A binder for this site has to cover exposed aromatic and aliphatic side chains while accommodating the polar groups among them, including an aspartate and stretches of open backbone. The site lies across helices and loops of the YozE SAM-like domain-containing protein from Fictibacillus aquaticus, and the binder is a 125-residue nanobody. All structures and binding effects described here are computed, and none is measured by experiment.

Target sequence: MRLSGKWTEKMITKALADYFGSEETLPFSKEEYKELAHKVLQEWNGGENEEAFYSLVHDAVYDMLTN

Starting nanobody: QVQLVESGGGSVQAGGSLRLSCAASGRTFDLLIMAWFRQAPGKERENVAVIFLRSGITYYAESVKGRFTISRDNAKNTVYLQMNSLKPEDTAVYYCAASDEVPPNVVSPEAYDYWGQGTQVTVSS

Predicted complex (target, then binder):
């Protein structure tokens, strides 16, 4: 399964919004979203397991917030 | 296992500034997140600001953005809330909160295991 960078950024935004209760107040730049999306897609490497992809998104978001 | 003590509250006229401090003691090494909440009479406790202790990422409620700044001092296990351009609607008891976990929804009081006793901030017009 192949996923676009834009879709990955959207999923990152949704994961972040869960932490802060809104997409409108997120304290992150467009560049930060793109960089994190590239990291997730590199680790995904075109895998077929959708659950693994969303786990990578959530892990990347958690790591960004806590490290 | 963690104790939080707020200080720096008081009375000030509108437009003034105050700096709140929250000193953490005990098993503080594992803390991941700290926050300020406030509660005005007859209202629910609401988030004011959050800081992720290792990354330094901060978040602010819209009502205080641009006026309040959360920061920390690693050497003293202390978190601060600098409050500028204070308004009467900022009058509340301010609480420091902390957790060694980061569950979803960090603007909710349920995300935090440790709480201070609160410090009163009163802003007169």
């Amino acid at each position: 399964m192949r996923l676009s960078g834009k879709w990955t950024e959207k999923m990152i935004t949704k994961a972040l919004a869960d932490y802060f209760g809104s997409e409108e107040t997120l304290p992150f730049s467009k560049e930060e979203y793109k960089e994190l999306a590239h990291k997730v897609l590199q680790e995904w490497n075109g895998g077929e397991n959708e659950e693994a992809f969303y786990s990578l998104v959530h892990d990347a978001v958690y790591d960004m917030l806590t490290n | 296992q963690v104790q939080l003590v707020e200080s720096g509250g008081g009375s000030v006229q509108a437009g003034g500034s105050l700096r709140l401090s929250c000193a953490a003691s005990g098993r503080t090494f594992d803390l991941l997140i700290m926050a300020w909440f406030r509660q005005a009479p007859g209202k629910e406790r609401e988030n004011v600001a959050v800081i992720f202790l290792r990354s330094g990422i901060t978040y602010y409620a819209e009502s205080v953005k641009g006026r309040f700044t959360i920061s920390r001092d690693n050497a003293k296990n202390t978190v601060y809330l600098q409050m500028n351009s204070l308004k009467p609607e900022d009058t509340a008891v301010y609480y420091c909160a902390a957790s060694d976990e980061v569950p979803p929804n960090v603007v909710s009081p349920e995300a935090y295991d440790y709480w201070g006793q609160g410090t009163q901030v009163t802003v007169s017009s």

Residues are numbered sequentially along each chain, without an antibody numbering scheme. In the starting model, the nanobody's CDR2 loop meets target Phe20, Thr25, Phe28, Met64, Leu65 and Asn67, while its CDR3 loop lies along target Asp18, Tyr19 and Phe20 and reaches Thr66. Every swap is made in the nanobody, and each variant is built on and compared with the best design so far.

The first variant changes Leu32 to Lys in CDR1, where the leucine only grazes target Tyr62. Predicted binding is essentially unchanged, and the starting design is retained. Lysine makes the same marginal contact, which suggests that this position lies too far out for its charge to matter much.

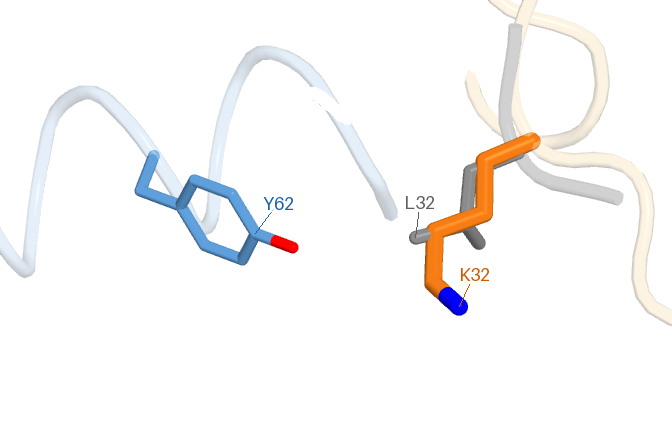
Leu32 to Lys near target Tyr62, with the old side chain in gray, the new one in orange and target residues in blue. Each close-up shows one of several predicted models, with close polar atoms joined by dashes; only those that persist from model to model count as bonds in the text.

In CDR3, Val102 to Ser replaces a side chain that rests against target Tyr19 and Thr66. The swap is predicted to destabilize the complex. Serine merely brushes Tyr19, Tyr62 and Thr66, and nanobody Ser55 loses contact with target Asn67. A small polar group probably cannot replace the nonpolar surface of valine.

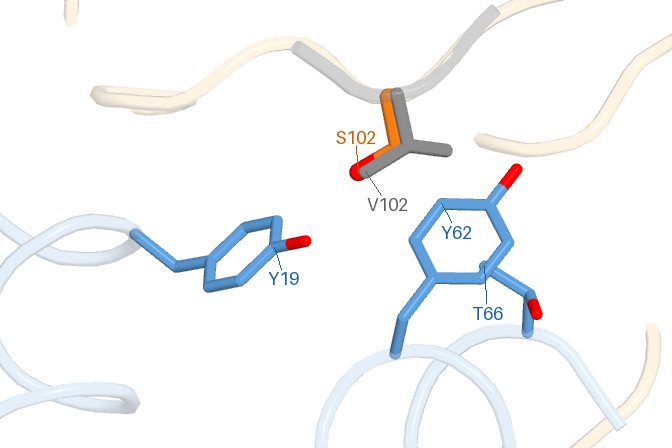
Val102 to Ser, with target Tyr19, Tyr62 and Thr66.

Val107 to Trp enlarges a CDR3 residue that sits against target Phe20. The predicted effect is negative. Tryptophan keeps that contact and adds a hydrogen bond to the Phe20 backbone, but nanobody Val102 no longer packs against target Thr66, nor Val106 against Tyr19. The indole may gain its bond at the expense of the loop's overall fit.

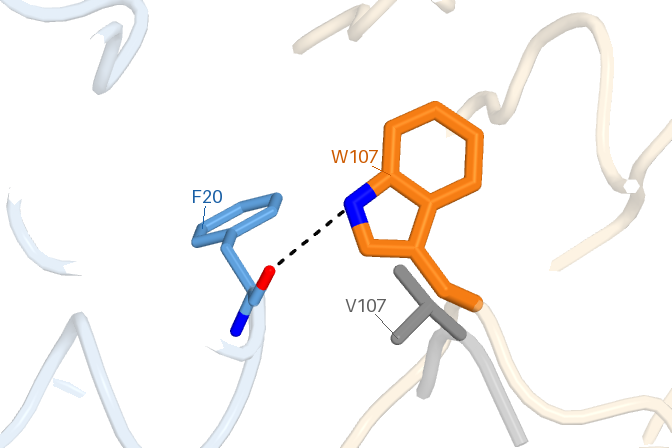
Val107 to Trp, with target Phe20.

Two CDR2 swaps come together in Phe52 to Tyr and Tyr59 to Arg. Phe52 contacts target Phe20 and Leu65, while Tyr59 lies against Phe20 and Thr25 and hydrogen-bonds to the latter. This variant is far less likely to bind, by the model, and has no reliable docked arrangement. Both swaps bring polar groups toward a nonpolar patch, but this result cannot separate their effects.

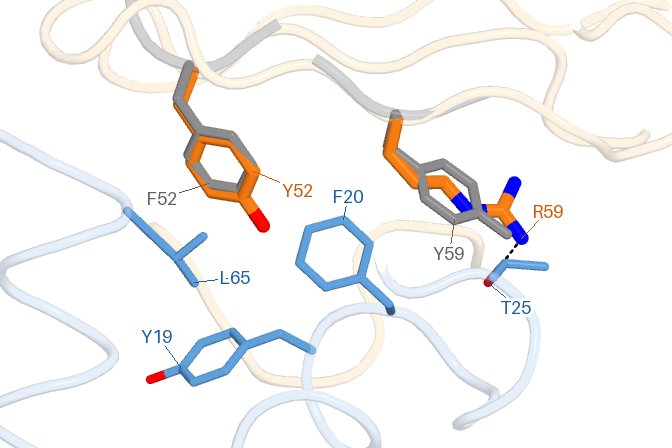
Phe52 to Tyr and Tyr59 to Arg, with target Tyr19, Phe20, Thr25 and Leu65.

Phe52 to Trp puts a larger aromatic group in place of the ring that touches target Phe20 and Leu65. It is computed to be strongly unfavorable. No dependable pose emerges, so contacts cannot explain the loss, although the indole may simply be too large for the space.

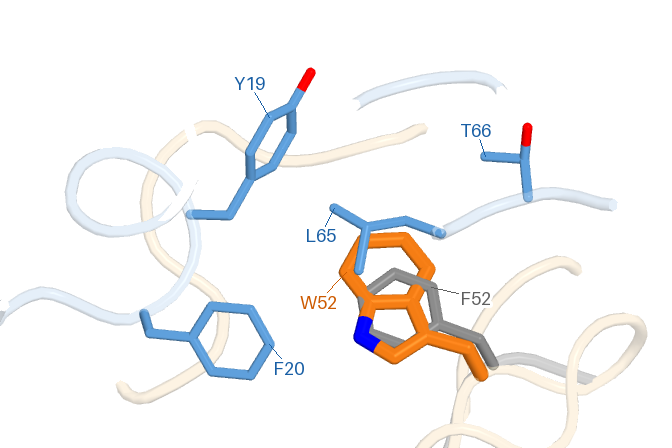
Phe52 to Trp, with target Tyr19, Phe20, Leu65 and Thr66.

Ser55 in CDR2 hydrogen-bonds to the backbone of target Leu65 and touches Asn67, the last residue of that chain. With Ser55 to Trp, the nanobody is predicted to bind much more weakly. The model cannot place it with confidence. Loss of the hydroxyl and crowding of the target's chain end are both plausible causes.

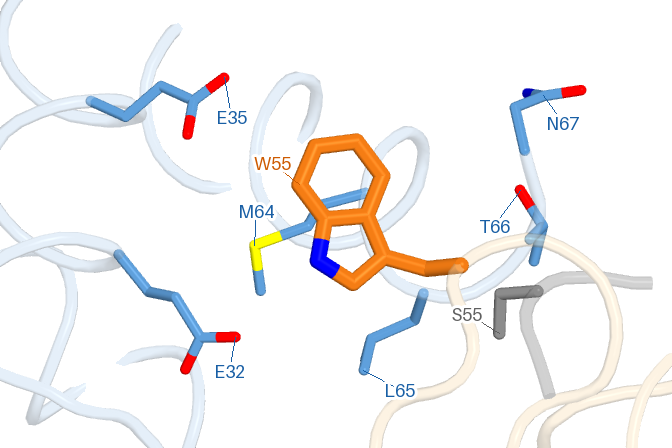
Ser55 to Trp, with target Glu32, Glu35, Met64, Leu65, Thr66 and Asn67.

Made alone, Phe52 to Tyr adds only a hydroxyl to the ring seated against target Phe20 and Leu65. The predicted effect is strongly negative, again without a trustworthy pose. This swap is therefore enough to account for the earlier loss alongside Arg59. The hydroxyl may lack room or a hydrogen-bonding partner in these nonpolar surroundings.

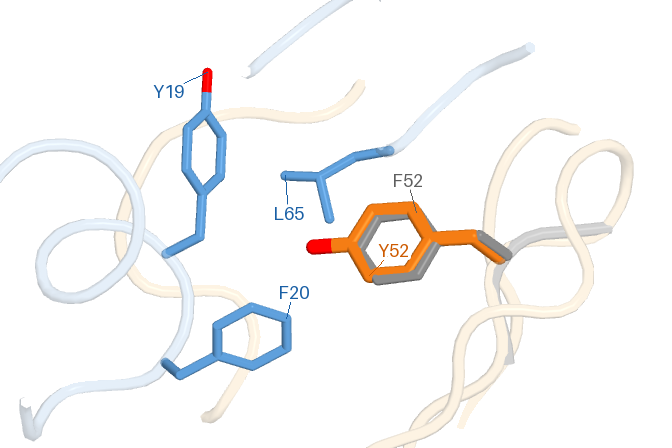
Phe52 to Tyr, with target Tyr19, Phe20 and Leu65.

Val106 to Tyr alters a CDR3 residue that forms a backbone hydrogen bond with target Tyr19 and packs against Tyr19 and Phe20. The variant is less likely to bind, by the model. Tyrosine touches Phe20 and bonds to the Thr25 backbone, but the bond to Tyr19 disappears and the nanobody shifts. Its Arg54, Ile57 and Pro104 gain contacts with target Thr66, Pro27 and Tyr19, respectively, while Phe52 and Tyr59 leave Phe20 and Ser55 leaves Asn67. The large ring appears to force a poorer arrangement around Phe20.

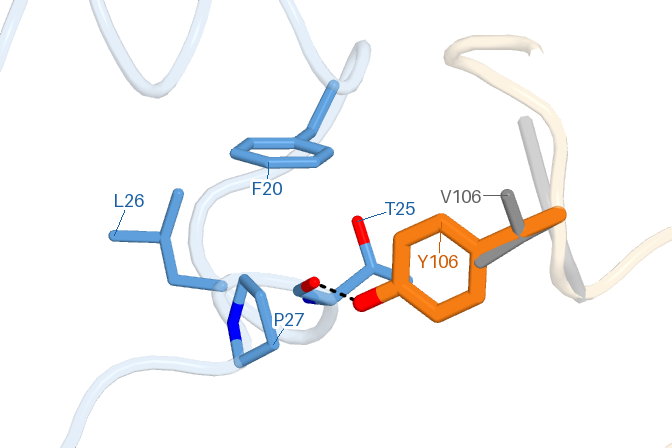
Val106 to Tyr, with the old binder laid onto the new pose and target Phe20, Thr25, Leu26 and Pro27 drawn.

Tyr59 to Ile exchanges the phenol that meets target Phe20 and hydrogen-bonds to Thr25 for a branched aliphatic group. Binding is predicted to weaken. Isoleucine contacts Phe20 and Pro27 but not Thr25, and in CDR3 Val102 loses its packing on target Thr66 and Val106 its packing on Tyr19. The shorter side chain probably cannot bridge Phe20 and Thr25.

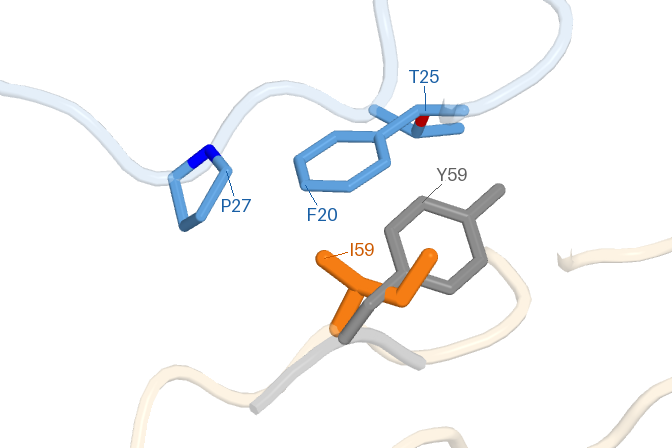
Tyr59 to Ile, with target Phe20, Thr25 and Pro27.

Val106 to Ala trims the side chain lying against target Tyr19 and Phe20. This is computed to be unfavorable. The backbone hydrogen bond to Tyr19 survives, but packing against both rings is lost, implying that the side chain contributes in its own right.

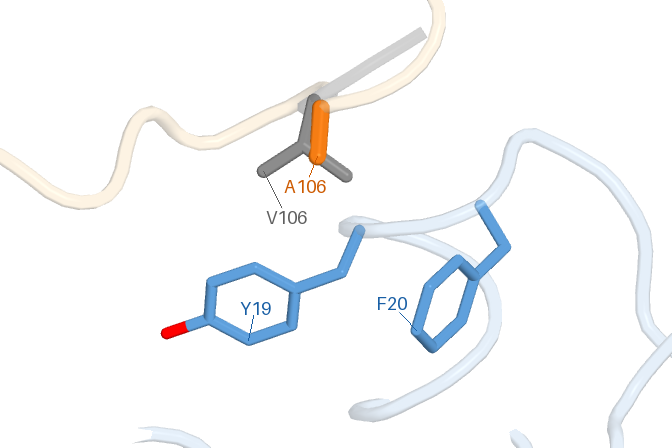
Val106 to Ala, with target Tyr19 and Phe20.

Phe52 to Tyr is next paired with Ser55 to Asp, changing both the ring against target Phe20 and Leu65 and the hydroxyl bonded to the Leu65 backbone. The pair is predicted to destabilize the complex severely, and no credible pose is found. Aspartate cannot ordinarily donate a hydrogen bond as serine does, but its own effect is unknown because Tyr52 alone already causes a large predicted loss.

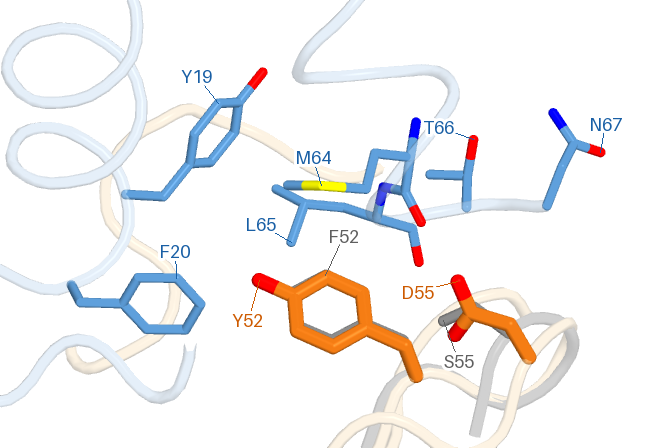
Ser55 to Asp and Phe52 to Tyr, laid onto the earlier design's pose, with target Tyr19, Phe20, Met64, Leu65, Thr66 and Asn67.

Pro104 to Lys replaces a CDR3 residue that only skims target Asp18 and Tyr19. The swap is predicted to stabilize the complex, and it is carried forward in the new best design so far. Lysine lies against Asp18 and forms a salt bridge with it. Its long, positively charged side chain probably makes use of an acidic partner that proline cannot engage.

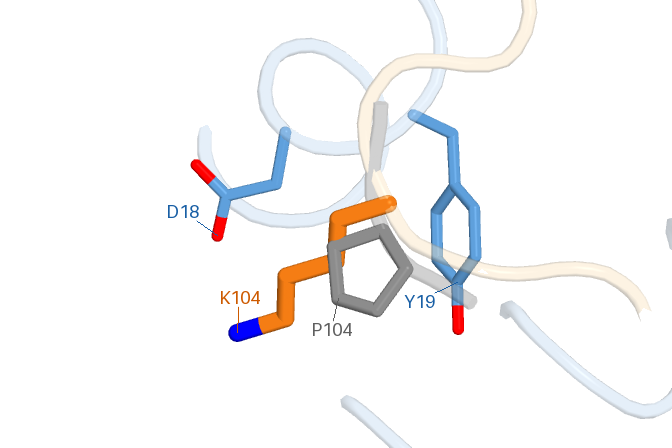
Pro104 to Lys, with target Asp18 and Tyr19.

The adjacent CDR3 swaps Asn105 to Gly and Val106 to Ile are made together. In the Lys104 design, Asn105 pairs through its backbone with target Asp18 and Tyr19, and Val106 bonds to the Tyr19 backbone and packs against Tyr19 and Phe20. The variant is predicted to bind more tightly, so both swaps join Lys104 in the best design so far. The contacts are the same as before and do not explain the gain. Glycine may ease the backbone geometry and isoleucine may cover the rings more fully, but neither can be credited separately.

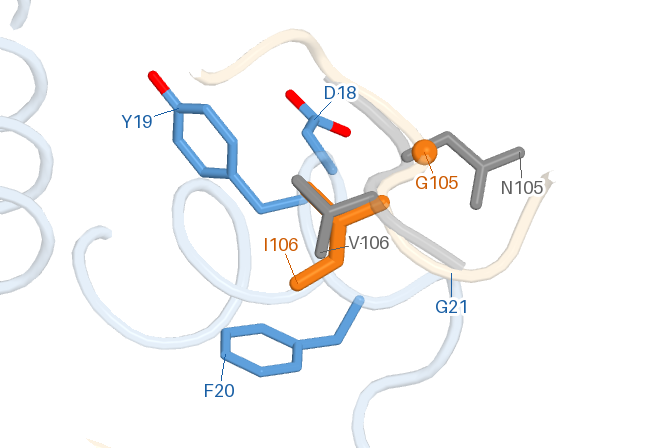
Asn105 to Gly and Val106 to Ile, with target Asp18, Tyr19, Phe20 and Gly21.

In this updated design, Tyr59 rests on target Phe20 and Thr25 without its earlier hydrogen bond. Changing Tyr59 to Trp has an approximately neutral predicted effect, and tyrosine stays. Tryptophan keeps both contacts and hydrogen-bonds to the side chain and backbone of Thr25, while nanobody Ile106 loses its packing against target Tyr19. The gains and the loss may offset each other.

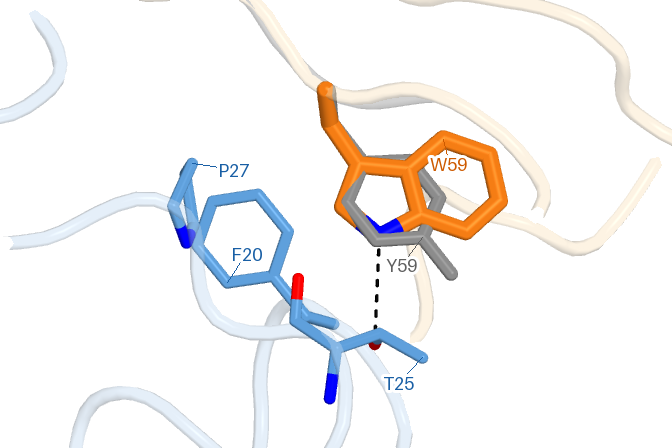
Tyr59 to Trp, with target Phe20, Thr25 and Pro27.

Another variant combines Tyr59 to Met with Lys104 to Trp. The tyrosine touches target Phe20 and Thr25, and the lysine now packs against Asp18 and Tyr19, with no salt bridge in this model. The combination is computed to be highly unfavorable and yields no well-defined pose. Removing either the aromatic ring or the positive charge near Asp18 could contribute.

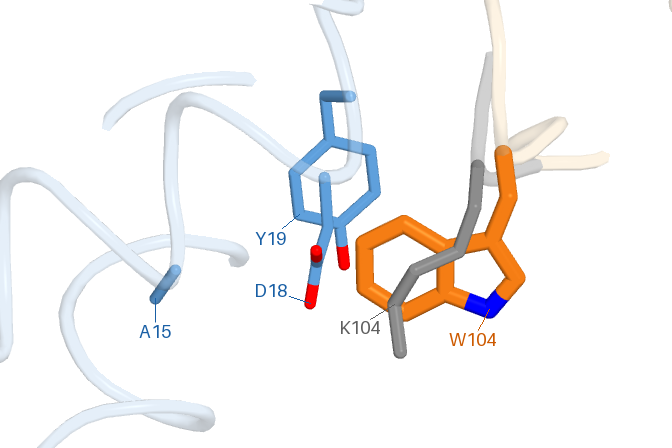
Lys104 to Trp, laid onto the earlier design's pose, with target Ala15, Asp18 and Tyr19.

Phe52 to Tyr returns alongside Val107 to Tyr. Phe52 still contacts target Phe20 and Leu65, whereas Val107 now makes only glancing contact with Tyr19 and Phe20. By the model, binding becomes much less likely. Here Tyr52 retains the phenylalanine's contacts and Tyr107 lies against Phe20 and Gly21, but nanobody Tyr59 loses target Thr25. These changes hardly explain so large a drop, although it agrees with every earlier variant carrying Tyr52.

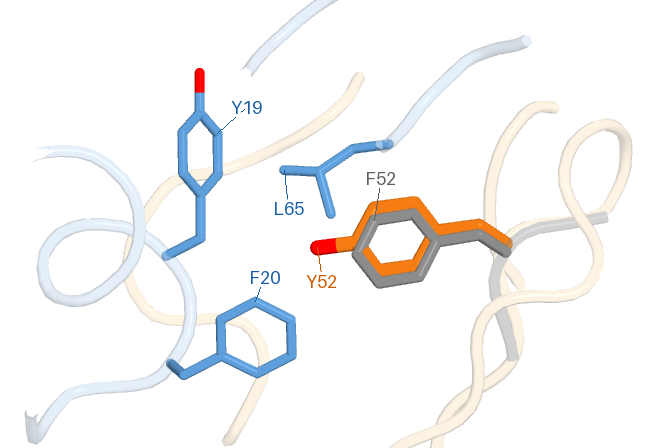
Phe52 to Tyr, with target Tyr19, Phe20 and Leu65.

Ser55 to Ala and Lys104 to Asn change the residue bonded to the target Leu65 backbone and the one lying against Asp18 and Tyr19. Their joint predicted effect is negative. Alanine touches Leu65 without a hydrogen bond, and asparagine reaches Asp18 but not Tyr19. The missing hydroxyl, the shorter uncharged side chain at 104, or both may be responsible.

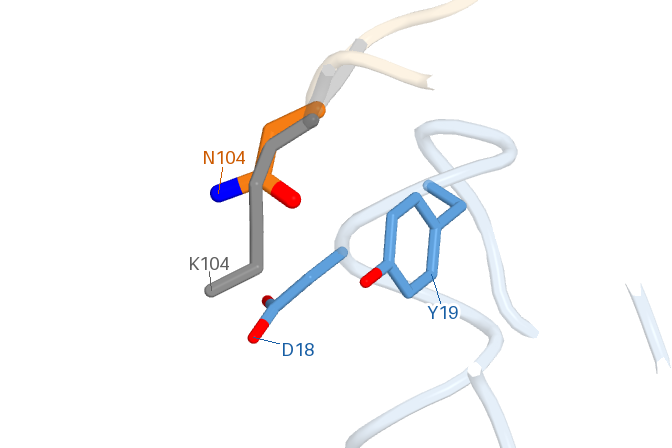
Lys104 to Asn, with target Asp18 and Tyr19.

Tyr59 to Val with Gly105 to Leu shrinks the residue spanning target Phe20 and Thr25 and enlarges the one paired with the Asp18 and Tyr19 backbone. The nanobody is predicted to bind far more weakly. Valine contacts only Phe20, and leucine loses the backbone bonds, just grazing target Asp18 through Gly21. Nanobody Phe52, Val102 and Lys104 lose their packing on target Phe20, Thr66 and Asp18, respectively, although Ser55 gains Asn67 and Val102 gains Tyr62. Leucine may disrupt the backbone pairing, but its share of the loss is not isolated.

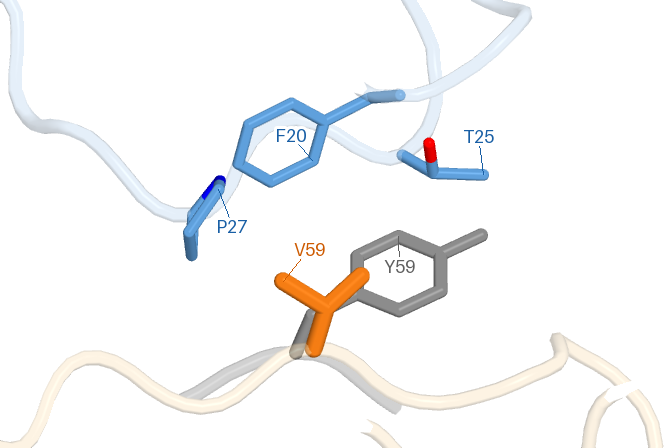
Tyr59 to Val, with target Phe20, Thr25 and Pro27.

Ile106 to Leu and Val107 to Tyr act on neighbors in CDR3, the first packed against target Tyr19 and Phe20 and the second only lightly touching them. Together they are predicted to destabilize the complex. Leucine keeps the packing and backbone bond with Tyr19 but loses Phe20, while tyrosine meets Phe20 and Gly21. Nanobody Ser55 also gains target Asn67, and Val102 gains Tyr62. Altered branching at 106 or added bulk at 107 could outweigh these new contacts.

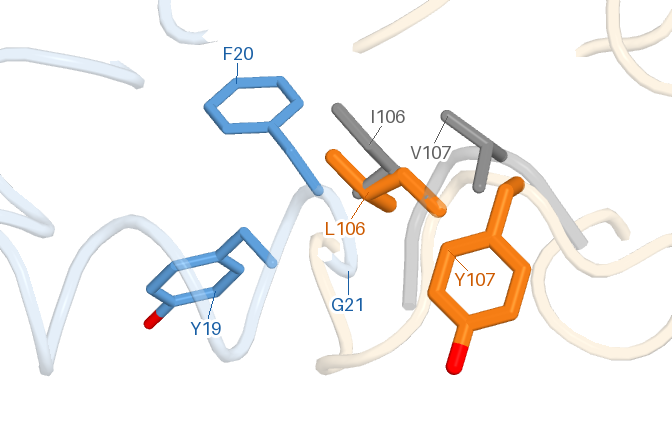
Ile106 to Leu and Val107 to Tyr, with target Tyr19, Phe20 and Gly21.

The best design overall carries Pro104 to Lys, Asn105 to Gly and Val106 to Ile. It is predicted to bind much more tightly than the starting nanobody, and its modelled interface is of moderate confidence.

Final nanobody: QVQLVESGGGSVQAGGSLRLSCAASGRTFDLLIMAWFRQAPGKERENVAVIFLRSGITYYAESVKGRFTISRDNAKNTVYLQMNSLKPEDTAVYYCAASDEVPKGIVSPEAYDYWGQGTQVTVSS

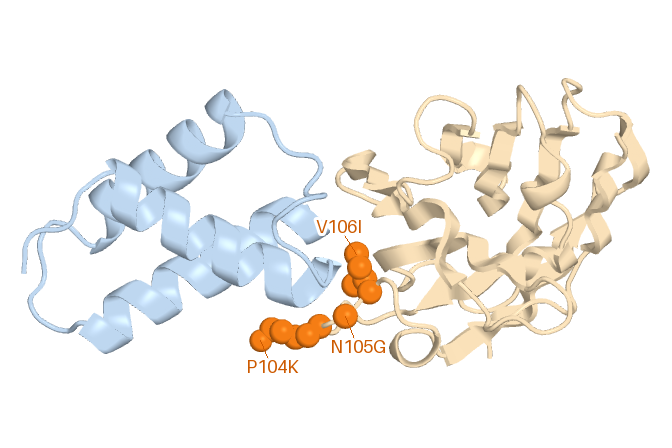
The whole final complex, with the target in pale blue, the binder in pale orange and the side chains that differ from the start as orange spheres.

The predictions favor a binder that surrounds target Tyr19 and Phe20 with closely fitted nonpolar side chains and pairs with the neighboring backbone. In CDR2, they favor phenylalanine at 52 against target Phe20 and Leu65, and a large aromatic residue at 59, tyrosine or tryptophan, reaching from Phe20 to Thr25. Ser55 supplies a small hydrogen-bond donor to the Leu65 backbone. Ile57 covers target Phe28, Met64 and Leu65, although no variant tests it.

In CDR3, the favored arrangement has valine at 102 against target Tyr19 and Thr66, and lysine at 104 beside Asp18. Glycine at 105 together with isoleucine at 106 preserves the backbone bonds to Asp18 and Tyr19, with the beta-branched side chain covering both target rings. The predictions argue against tyrosine or tryptophan at 52, tryptophan at 55, short aliphatic residues at 59, serine at 102, alanine or tyrosine at 106, and large aromatics at 107. An extra hydrogen bond brings no predicted advantage in these variants when existing packing on Tyr19 or Phe20 is lost with it.